Designing a nanobody against a Corynebacterium DUF5318 domain-containing protein

A surface that mixes acidic loops with nonpolar, aromatic and polar side chains poses a chemical problem: a binder must cover the greasy parts without stripping water from charged and polar groups that it cannot pair. The site considered here, on a DUF5318 domain-containing protein from Corynebacterium, is such a surface.

Target sequence: MQYQNEISHQLARRQTLRQFRAGLVQKDTICDAEFILVTASKYHGHLADYPCPICGSEDLRVVLWVYGDEIGRAAGSARSEEEIEQLVKNGRQATVHTVEVCPTCKWNHLLKAETATAS

Starting nanobody (VHH): QVQLVESGGGLVQPGGSLRLSCAASGFSFFFYRMNWVRQPPGKGLEWVSDINQDGNKTTYVDSVEGRFTIIRDNDKKMVYLQMTSLKTEDTAVYYCAKDKFPGGSREFDHEGQGTQVTVSS

Structure prediction before any mutation:
């Protein structure tokens, strides 16, 4: 499996966090993760190597969310890299969103978007 | 609480242009396909356009294809509708709407208050 066409959202993440620390945005406007994202992060995600940037929780998670017309009913679901590899077999493509989410305070942010393809 | 706030509507002559904006909050915006729908005077809701989660696939109702462009910005949680070559038949209240489910539903569960577009000579 190969990733290509990466779009990084790290600059936007840094700007959002700067605005929050400066008091320019309220916590409840950025800590708005929905139930389905929090739940998926617990069952299909993994712990991040760093704490939640808002509340300091060690429970911050990273989860992969897949989209695309070529992957059928898997579109709009959380998947492991092994599952994504199976979805893109036979020359199919999937869009993969790497998302961080804090189950404690509901912070969430898109970290990057990539296209997954077969090797 | 899900909020969708539309703006950018107004009075314009036929052939004119407008850009509608939709500010989203209270949900994981990047999770959902986003839509523009409209309600012409005395008629029901009409779907206008949608845009997928990463913004690289768009669809339009036939009557606006080639004239309207939907755009999203996941970092700012914004949806836009760039309208050009406006016709009197485009007169409507325009609403931004989110799909009910992340997997691509055909149901909307939230829309904003709307913004009025009036195309008149």
């Amino acid at each position: 499996m190969q990733y290509q066409n990466e779009i990084s959202h790290q600059l936007a993440r840094r700007q959002t966090l700067r605005q929050f620390r400066a008091g320019l945005v309220q916590k409840d406007t950025i800590c708005d993760a929905e139930f389905i994202l929090v739940t998926a992060s617990k069952y299909h995600g993994h712990l991040a190597d760093y704490p939640c940037p808002i509340c300091g929780s060690e429970d911050l998670r990273v989860v992969l969310w897949v989209y695309g017309d070529e992957i059928g009913r898997a579109a709009g679901s959380a998947r492991s890299e092994e599952e994504i590899e199976q979805l893109v077999k036979n020359g199919r493509q999937a869009t993969v969103h790497t998302v961080e989410v804090c189950p404690t305070c509901k912070w969430n942010h898109l970290l990057k978007a990539e296209t997954a393809t077969a090797s | 609480q899900v909020q969708l706030v539309e703006s950018g509507g107004g009075l314009v002559q036929p052939g004119g242009s407008l850009r509608l904006s939709c500010a989203a909050s209270g949900f994981s915006f990047f999770f959902y396909r986003m839509n523009w729908v409209r309600q012409p005077p005395g008629k029901g809701l009409e779907w206008v356009s949608d845009i997928n989660q990463d913004g690289n696939k768009t669809t339009y109702v036939d009557s606006v294809e080639g004239r309207f462009t939907i755009i999203r910005d996941n970092d700012k949680k914004m949806v836009y509708l760039q309208m050009t070559s406006l016709k009197t038949e485009d007169t409507a209240v325009y609403y931004c709407a989110k799909d009910k489910f992340p997997g691509g539903s055909r149901e909307f569960d939230h829309e904003g208050q709307g913004t009025q577009v009036t195309v008149s000579s």

All structures and outcomes are computed, so each change in binding is a prediction rather than a measurement. Residues are numbered sequentially along each chain, not by an antibody scheme. Each step applies one or more swaps to the running best, initially the starting nanobody, which cannot be placed reliably on the target.

1. Claim: the G26D variant is predicted to bind better than the running best. Agree or disagree? Result: Disagree; predicted binding is about equal. The swap puts a carboxylate in place of binder Gly26, at the start of the first binding loop. Neither version has a dependable position on the target, so contacts cannot be compared. Glycine stays.

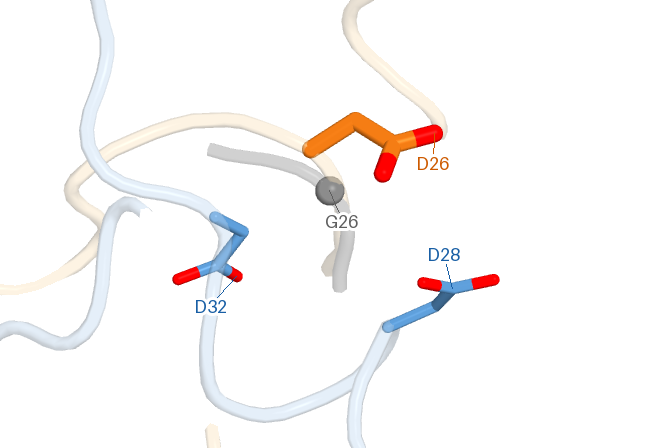
G26D is shown with target Asp28 and Asp32; in all close-ups the old side chain is gray, the new one orange and the target's residues blue. Here and below, any dashes link polar atoms that lie close in one sampled model; some don't hold up in repeat predictions, and the text doesn't count them.

2. Can you tell whether Q53K improves or worsens predicted binding? Result: It worsens it. Binder Gln53, in the second loop, trades a neutral amide for a longer, positively charged side chain. The binding geometry is uncertain before and after, leaving the loss unexplained, and glutamine is kept.

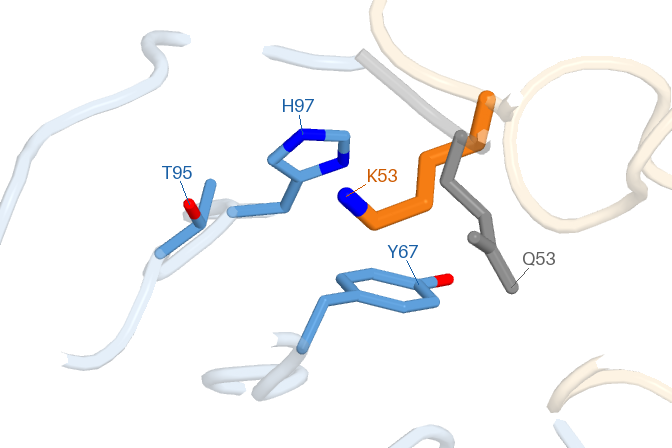
Q53K is shown with target Tyr67, Thr95 and His97.

3. Is the F30D variant expected to bind less or more avidly than the running best? Result: Less avidly. Binder Phe30, in the first loop, gives up its ring for a small acid. Losing nonpolar surface may be the cost, but there is no trustworthy complex in which to check. The swap is dropped.

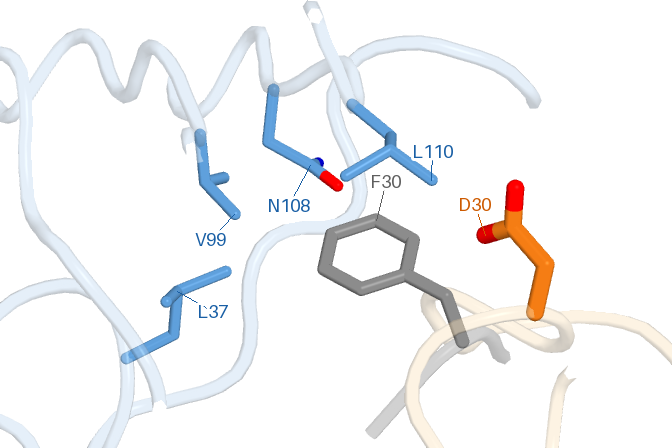
F30D is shown with target Leu37, Val99, Asn108 and Leu110.

4. Could S28Y give the binder a tighter predicted hold? Result: No, the modelled hold is looser. Tyrosine keeps the hydroxyl of binder Ser28 but carries it at the end of a bulky ring. That may be too large for the position, although neither design is placed securely enough to tell. Serine remains.

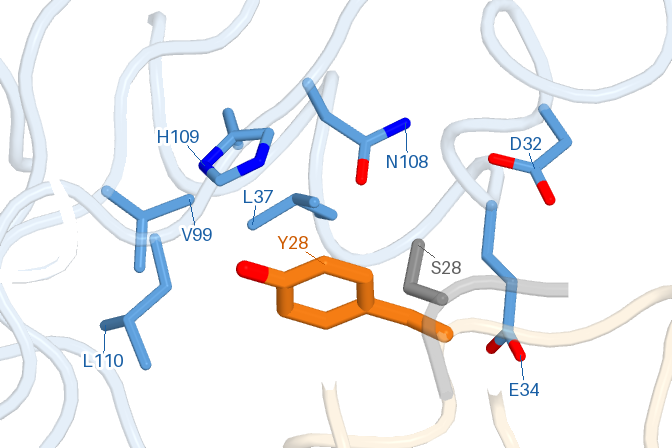
S28Y is shown with target residues including Asp32, Glu34, Leu37 and Asn108.

5. Claim: the S28T variant is a better binder in the model than the running best. Agree or disagree? Result: Agree, it is predicted to bind better. The nanobody now takes a well-defined position. Its Thr28 rests against target Glu34, with hydrogen bonds between them that involve the backbone of each. Threonine adds a methyl branch while keeping the hydroxyl close to the main chain, which may steady the loop for this close pairing. S28T is carried forward.

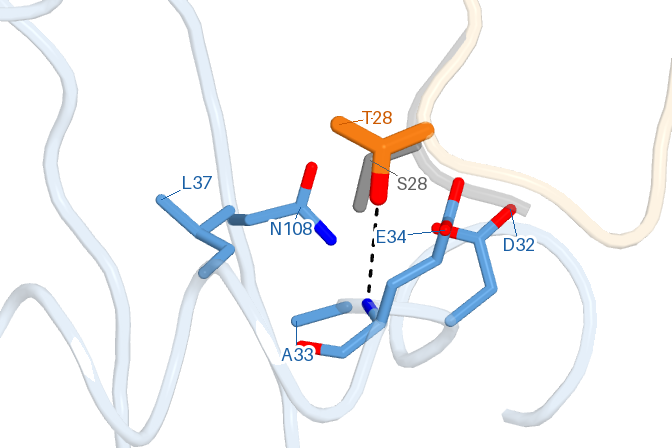
S28T is shown with target Asp32, Ala33, Glu34, Leu37 and Asn108.

6. Does F29L/F31L/F101L/R106G improve or worsen computed binding? Result: It improves it. Binder Phe31 lies against target Leu37 and Trp65, whereas the smaller Leu31 keeps only Trp65. Binder position 29 and third-loop positions 101 and 106 have no lasting contact with the target in either version. The contacts do not explain the gain, and no single swap can take the credit. All four enter the running best.

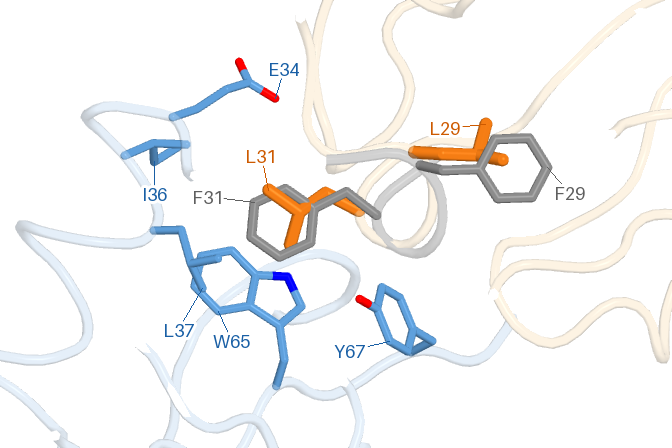
F31L/F29L is shown with target Glu34, Ile36, Leu37, Trp65 and Tyr67.

7. Would you expect the R33K variant to bind less or more avidly than the running best? Result: About equally avidly, by prediction. Binder position 33 stays long and positive, and neither side chain engages the target steadily. Elsewhere, binder Asp54 moves its hydrogen bond from target His97 to Thr95, and binder Lys57 settles against target Asp69. These shifts bring no clear benefit, so arginine stays.

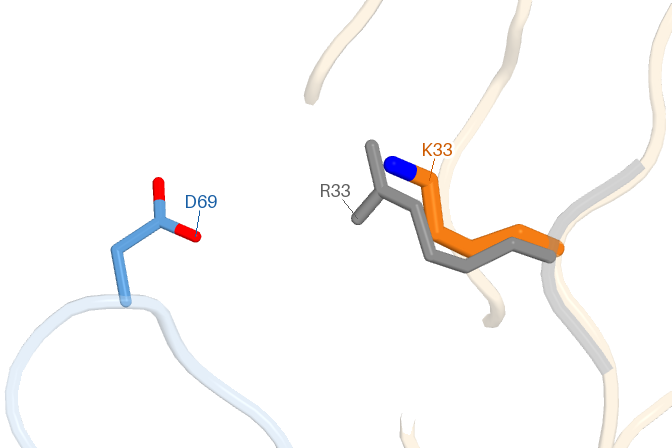
R33K is shown with target Asp69.

8. Could R33G tighten the binder's modelled hold? Result: Yes, a tighter hold is predicted. Like arginine, binder Gly33 has no steady target partner, so the effect appears indirect. Binder Leu31 and Pro102 now reach target Ile36, and the backbone hydrogen bond to target Tyr67 passes from binder Phe30 to Leu31. Binder Asp54 no longer leans on target Thr95, and binder Asp75 loses its hydrogen bond to target His9. Since lysine changes little, removing a long, positive side chain may be what lets the loops settle. R33G is kept.

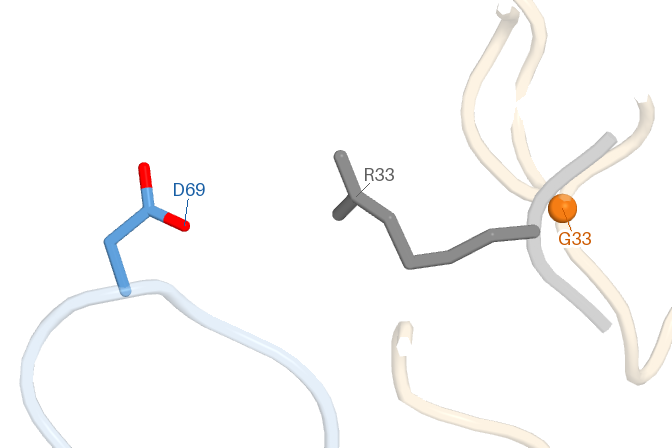
R33G is shown with target Asp69.

9. Claim: the D109A variant is computed to bind better than the running best. Agree or disagree? Result: Disagree; the prediction is about equal. Binder position 109, at the end of the third loop, makes no persistent target contact as either residue. Binder Leu31 and Pro102 both lose touch with target Ile36, which suggests that this contact is not decisive by itself. The running best is unchanged.

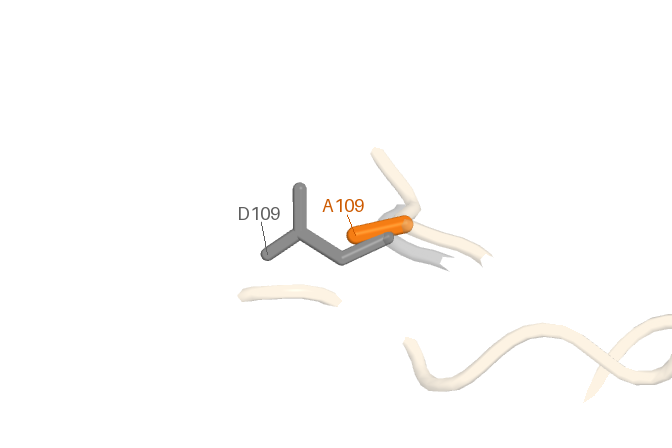
D109A is shown with no target residue close enough to be drawn.

10. Can you tell whether D54M improves or worsens modelled binding? Result: It worsens it greatly. Binder Asp54, in the second loop, hydrogen-bonds to target His97; methionine loses that bond and lies against target Thr95. The binder also leaves target Ile36, while its Phe30 backbone and Asp75 regain bonds to target Tyr67 and His9, respectively. Nonpolar contact seems a poor substitute for a short carboxylate paired with histidine. Asp54 stays.

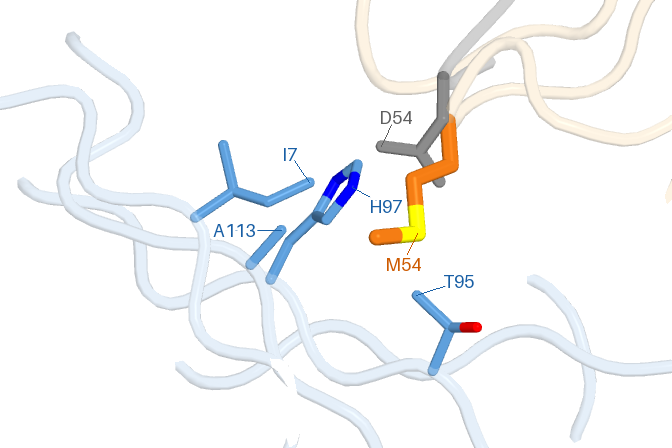
D54M is shown with target Ile7, Thr95, His97 and Ala113.

11. Is the F27R variant predicted to bind less or more avidly than the running best? Result: Less avidly. Binder Phe27 only grazes target Asp32 and Glu34. Arginine could in principle pair with these acids, yet it merely brushes Asp32 and forms no salt bridge. Binder Thr28, Gln53 and Asp75 gain contact with target Leu37, His97 and His9, respectively, while binder Leu31 loses target Ile36. These changes do not clearly explain the loss; perhaps the ring helps shape the first loop. Phe27 is retained.

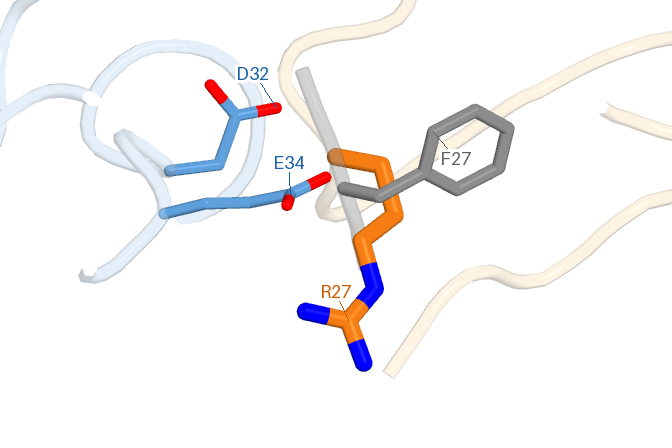
F27R is shown with target Asp32 and Glu34.

12. Could F27E give the binder a tighter computed hold? Result: No, the predicted hold is far looser. Although binder Phe27 touches target Asp32 and Glu34 only lightly, the glutamate variant has no reliable placement at all. Losing the ring may hurt both charged replacements, with repulsion from the target's acids plausibly adding to the cost here. The swap is discarded.

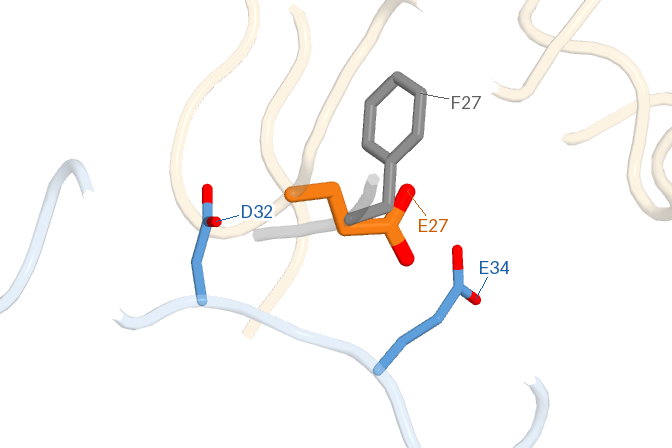
F27E is shown laid onto the earlier design's pose, with target Asp32 and Glu34.

13. Claim: the F27W/Y32D/D54Y/P102E variant is predicted to bind better than the running best. Agree or disagree? Result: Disagree; predicted binding is far worse. Beforehand, binder Phe27 skims the target's acidic loop, binder Tyr32 lies against and hydrogen-bonds to target Glu34, binder Asp54 bonds to target His97, and binder Pro102 meets target Ile36 and Gly76. Afterward, no credible arrangement emerges. New acids facing a glutamate and a nonpolar patch are plausible liabilities, but the blame cannot be apportioned. None of the swaps is kept.

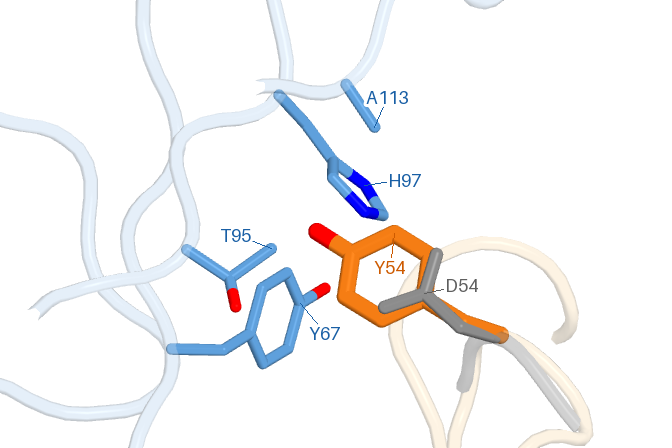
D54Y is shown in the variant laid onto the earlier design's pose, with target Tyr67, Thr95, His97 and Ala113.

14. Does K57V improve or worsen predicted binding? Result: It worsens it by a wide margin. Binder Lys57, in the second loop, forms a salt bridge with target Asp69. Valine has neither the charge nor the reach for this and finds no steady partner; binder Leu31 and Pro102 also slip off target Ile36. The missing salt bridge is the likelier cause, since step 9 tolerates the same slip. Lys57 stays.

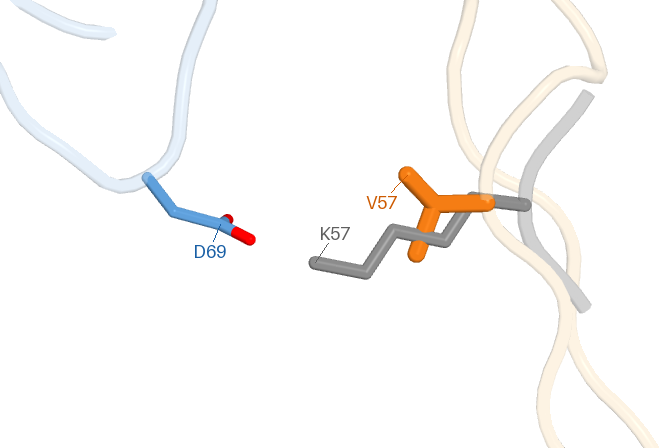
K57V is shown with target Asp69.

15. With D54Y alone, is the variant expected to bind less or more avidly than the running best? Result: Far less avidly. Binder Tyr54 spreads across target Ile7, His97 and Ala113 but lacks aspartate's hydrogen bond to His97. The backbone bond to target Tyr67 shifts from binder Leu31 to Phe30, and contact with target Ile36 disappears. Added contacts with target Asp69 and His9 do not compensate. As with methionine, a larger side chain apparently cannot replace the compact polar pairing, and Asp54 is retained.

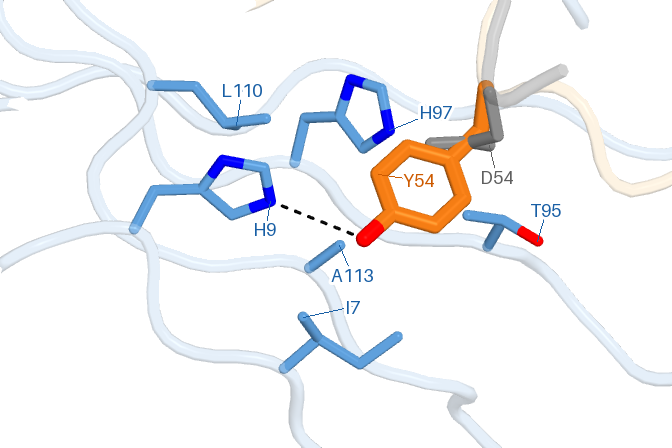
D54Y is shown with target residues including Ile7, Thr95, His97 and Ala113.

16. Could T28Y/F30V/L31V/P102T tighten the modelled hold? Result: No, a far looser hold is predicted. All four binder residues sit in the interface: Thr28 at target Glu34, Phe30 at target Val99 and His109, Leu31 at target Ile36, Trp65 and Tyr67, and Pro102 at target Ile36 and Gly76. With all of them changed, the binder's position becomes uncertain. Tyrosine may crowd the site and the valines may fall short, but these effects cannot be separated. The set is dropped.

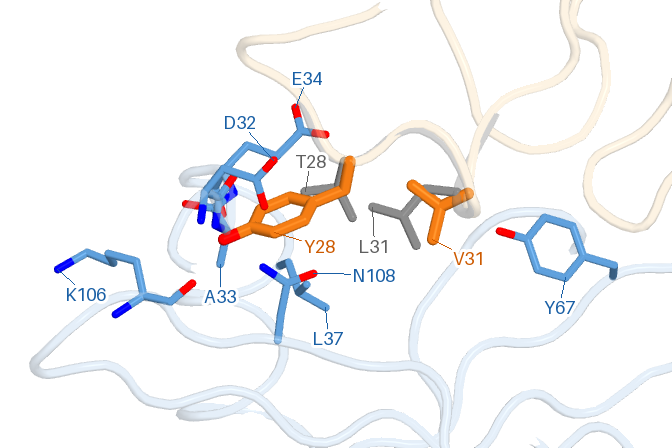
L31V/T28Y is shown laid onto the earlier design's pose, with target residues including Asp32, Glu34, Leu37 and Tyr67.

17. Claim: the F30M variant is a better binder in the model than the running best. Agree or disagree? Result: Agree, it is computed to bind better. Binder Phe30 contacts target Val99 and His109, whereas Met30 keeps Val99 and exchanges His109 for target Asn108 and Leu110. Methionine remains nonpolar, unlike the aspartate of step 3, and its flexible chain may follow these strands more closely than a rigid ring. F30M is carried forward.

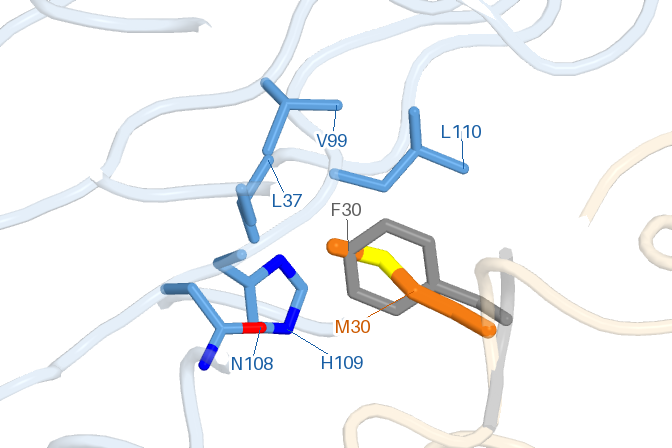
F30M is shown with target Leu37, Val99, Asn108, His109 and Leu110.

18. Can you tell whether P102V improves or worsens computed binding? Result: It worsens it sharply. Binder Pro102, in the third loop, sits against target Ile36 and Gly76; valine keeps Gly76 but meets target Trp65 in place of Ile36. Binder Leu31 loses its backbone hydrogen bond to target Tyr67, while binder Asp54 gains close contact with target His97. Proline and valine are both nonpolar and similar in size, so the ring's shape or its restraint on the backbone probably matters. Pro102 stays.

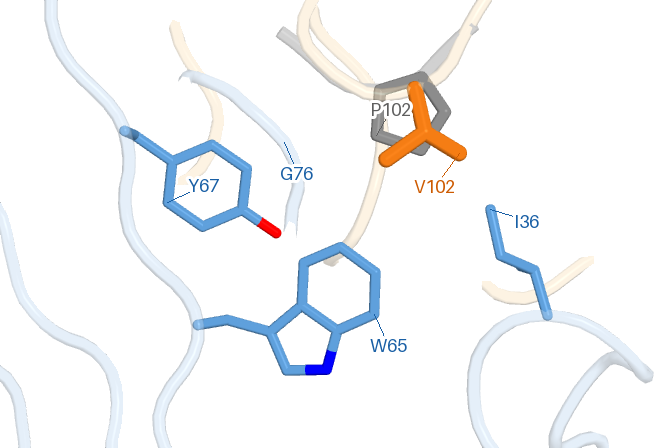
P102V is shown with target Ile36, Trp65, Tyr67 and Gly76.

19. Would you expect the T28S/M30F/L101F/D109E variant to bind less or more avidly than the running best? Result: Less avidly, by prediction. Binder Thr28 bonds to the backbone of target Asp32 and Glu34, whereas Ser28 bonds to target Asn108 instead. Binder Phe30 keeps target Val99 and Leu110 but trades Asn108 for His109. Binder positions 101 and 109 still lack steady partners. New contacts from binder Gly26 to target Asp32, and from binder Asp75 to target His9 and Ala12, do not make up the difference. The loss fits steps 5 and 17, though no swap is isolated here, and none is kept.

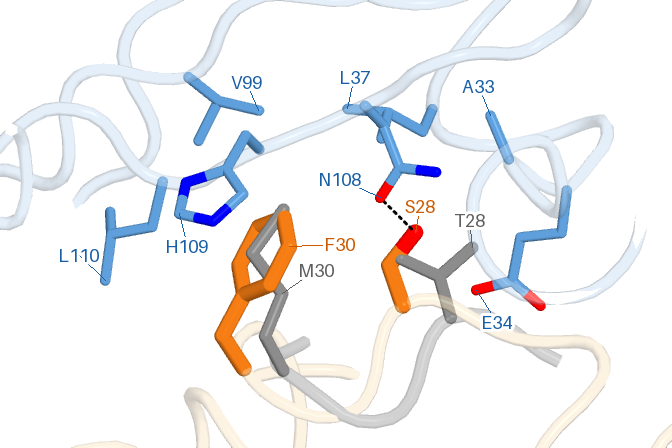
M30F/T28S is shown with target residues including Glu34, Val99, Asn108, His109 and Leu110.

The overall best is the design from step 17. It carries S28T/F29L/F30M/F31L/R33G/F101L/R106G, has a confidently modelled interface and is predicted to bind far better than the start.

Final sequence: QVQLVESGGGLVQPGGSLRLSCAASGFTLMLYGMNWVRQPPGKGLEWVSDINQDGNKTTYVDSVEGRFTIIRDNDKKMVYLQMTSLKTEDTAVYYCAKDKLPGGSGEFDHEGQGTQVTVSS

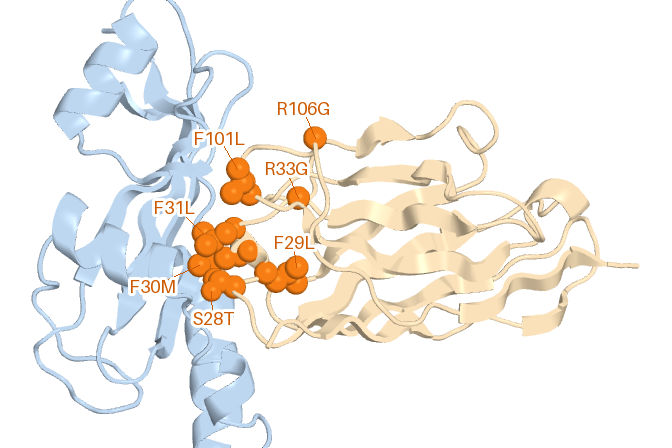
The whole final complex is shown with the target pale blue, the binder pale orange and the side chains that differ from the start as orange spheres.

Against this target, the predictions favor a first loop that combines short-range hydrogen bonding with nonpolar contact. Binder position 28 is best served by threonine, a small, branched partner for the backbone of target Asp32 and Glu34, while the rings of binder Phe27 and Tyr32 rest against Glu34. Binder position 30 favors flexible, nonpolar methionine over target Val99, Asn108 and Leu110. Binder Leu31 covers target Ile36 and Trp65 and bonds through its backbone to target Tyr67, although neither it nor Tyr32 is tested alone. At binder position 33, glycine is preferred to a long, positive side chain.

Beyond that loop, the predictions favor a short acid at binder position 54 for target His97, a long, positive side chain at 57 for target Asp69, and proline at 102 against target Ile36 and Gly76. Binder Gln53 lies against target Tyr67. Binder Lys77, which is never varied, touches target Thr29 and forms a salt bridge with target Asp32.

On the binder, the predictions argue against charge at 27, especially an acid, and against tyrosine at 28, aspartate at 30 and lysine at 53, though those three swaps are judged without a reliable complex. They strongly disfavor giving up the polar pairings at 54 and 57 for nonpolar or aromatic side chains, or replacing the proline at 102 with valine.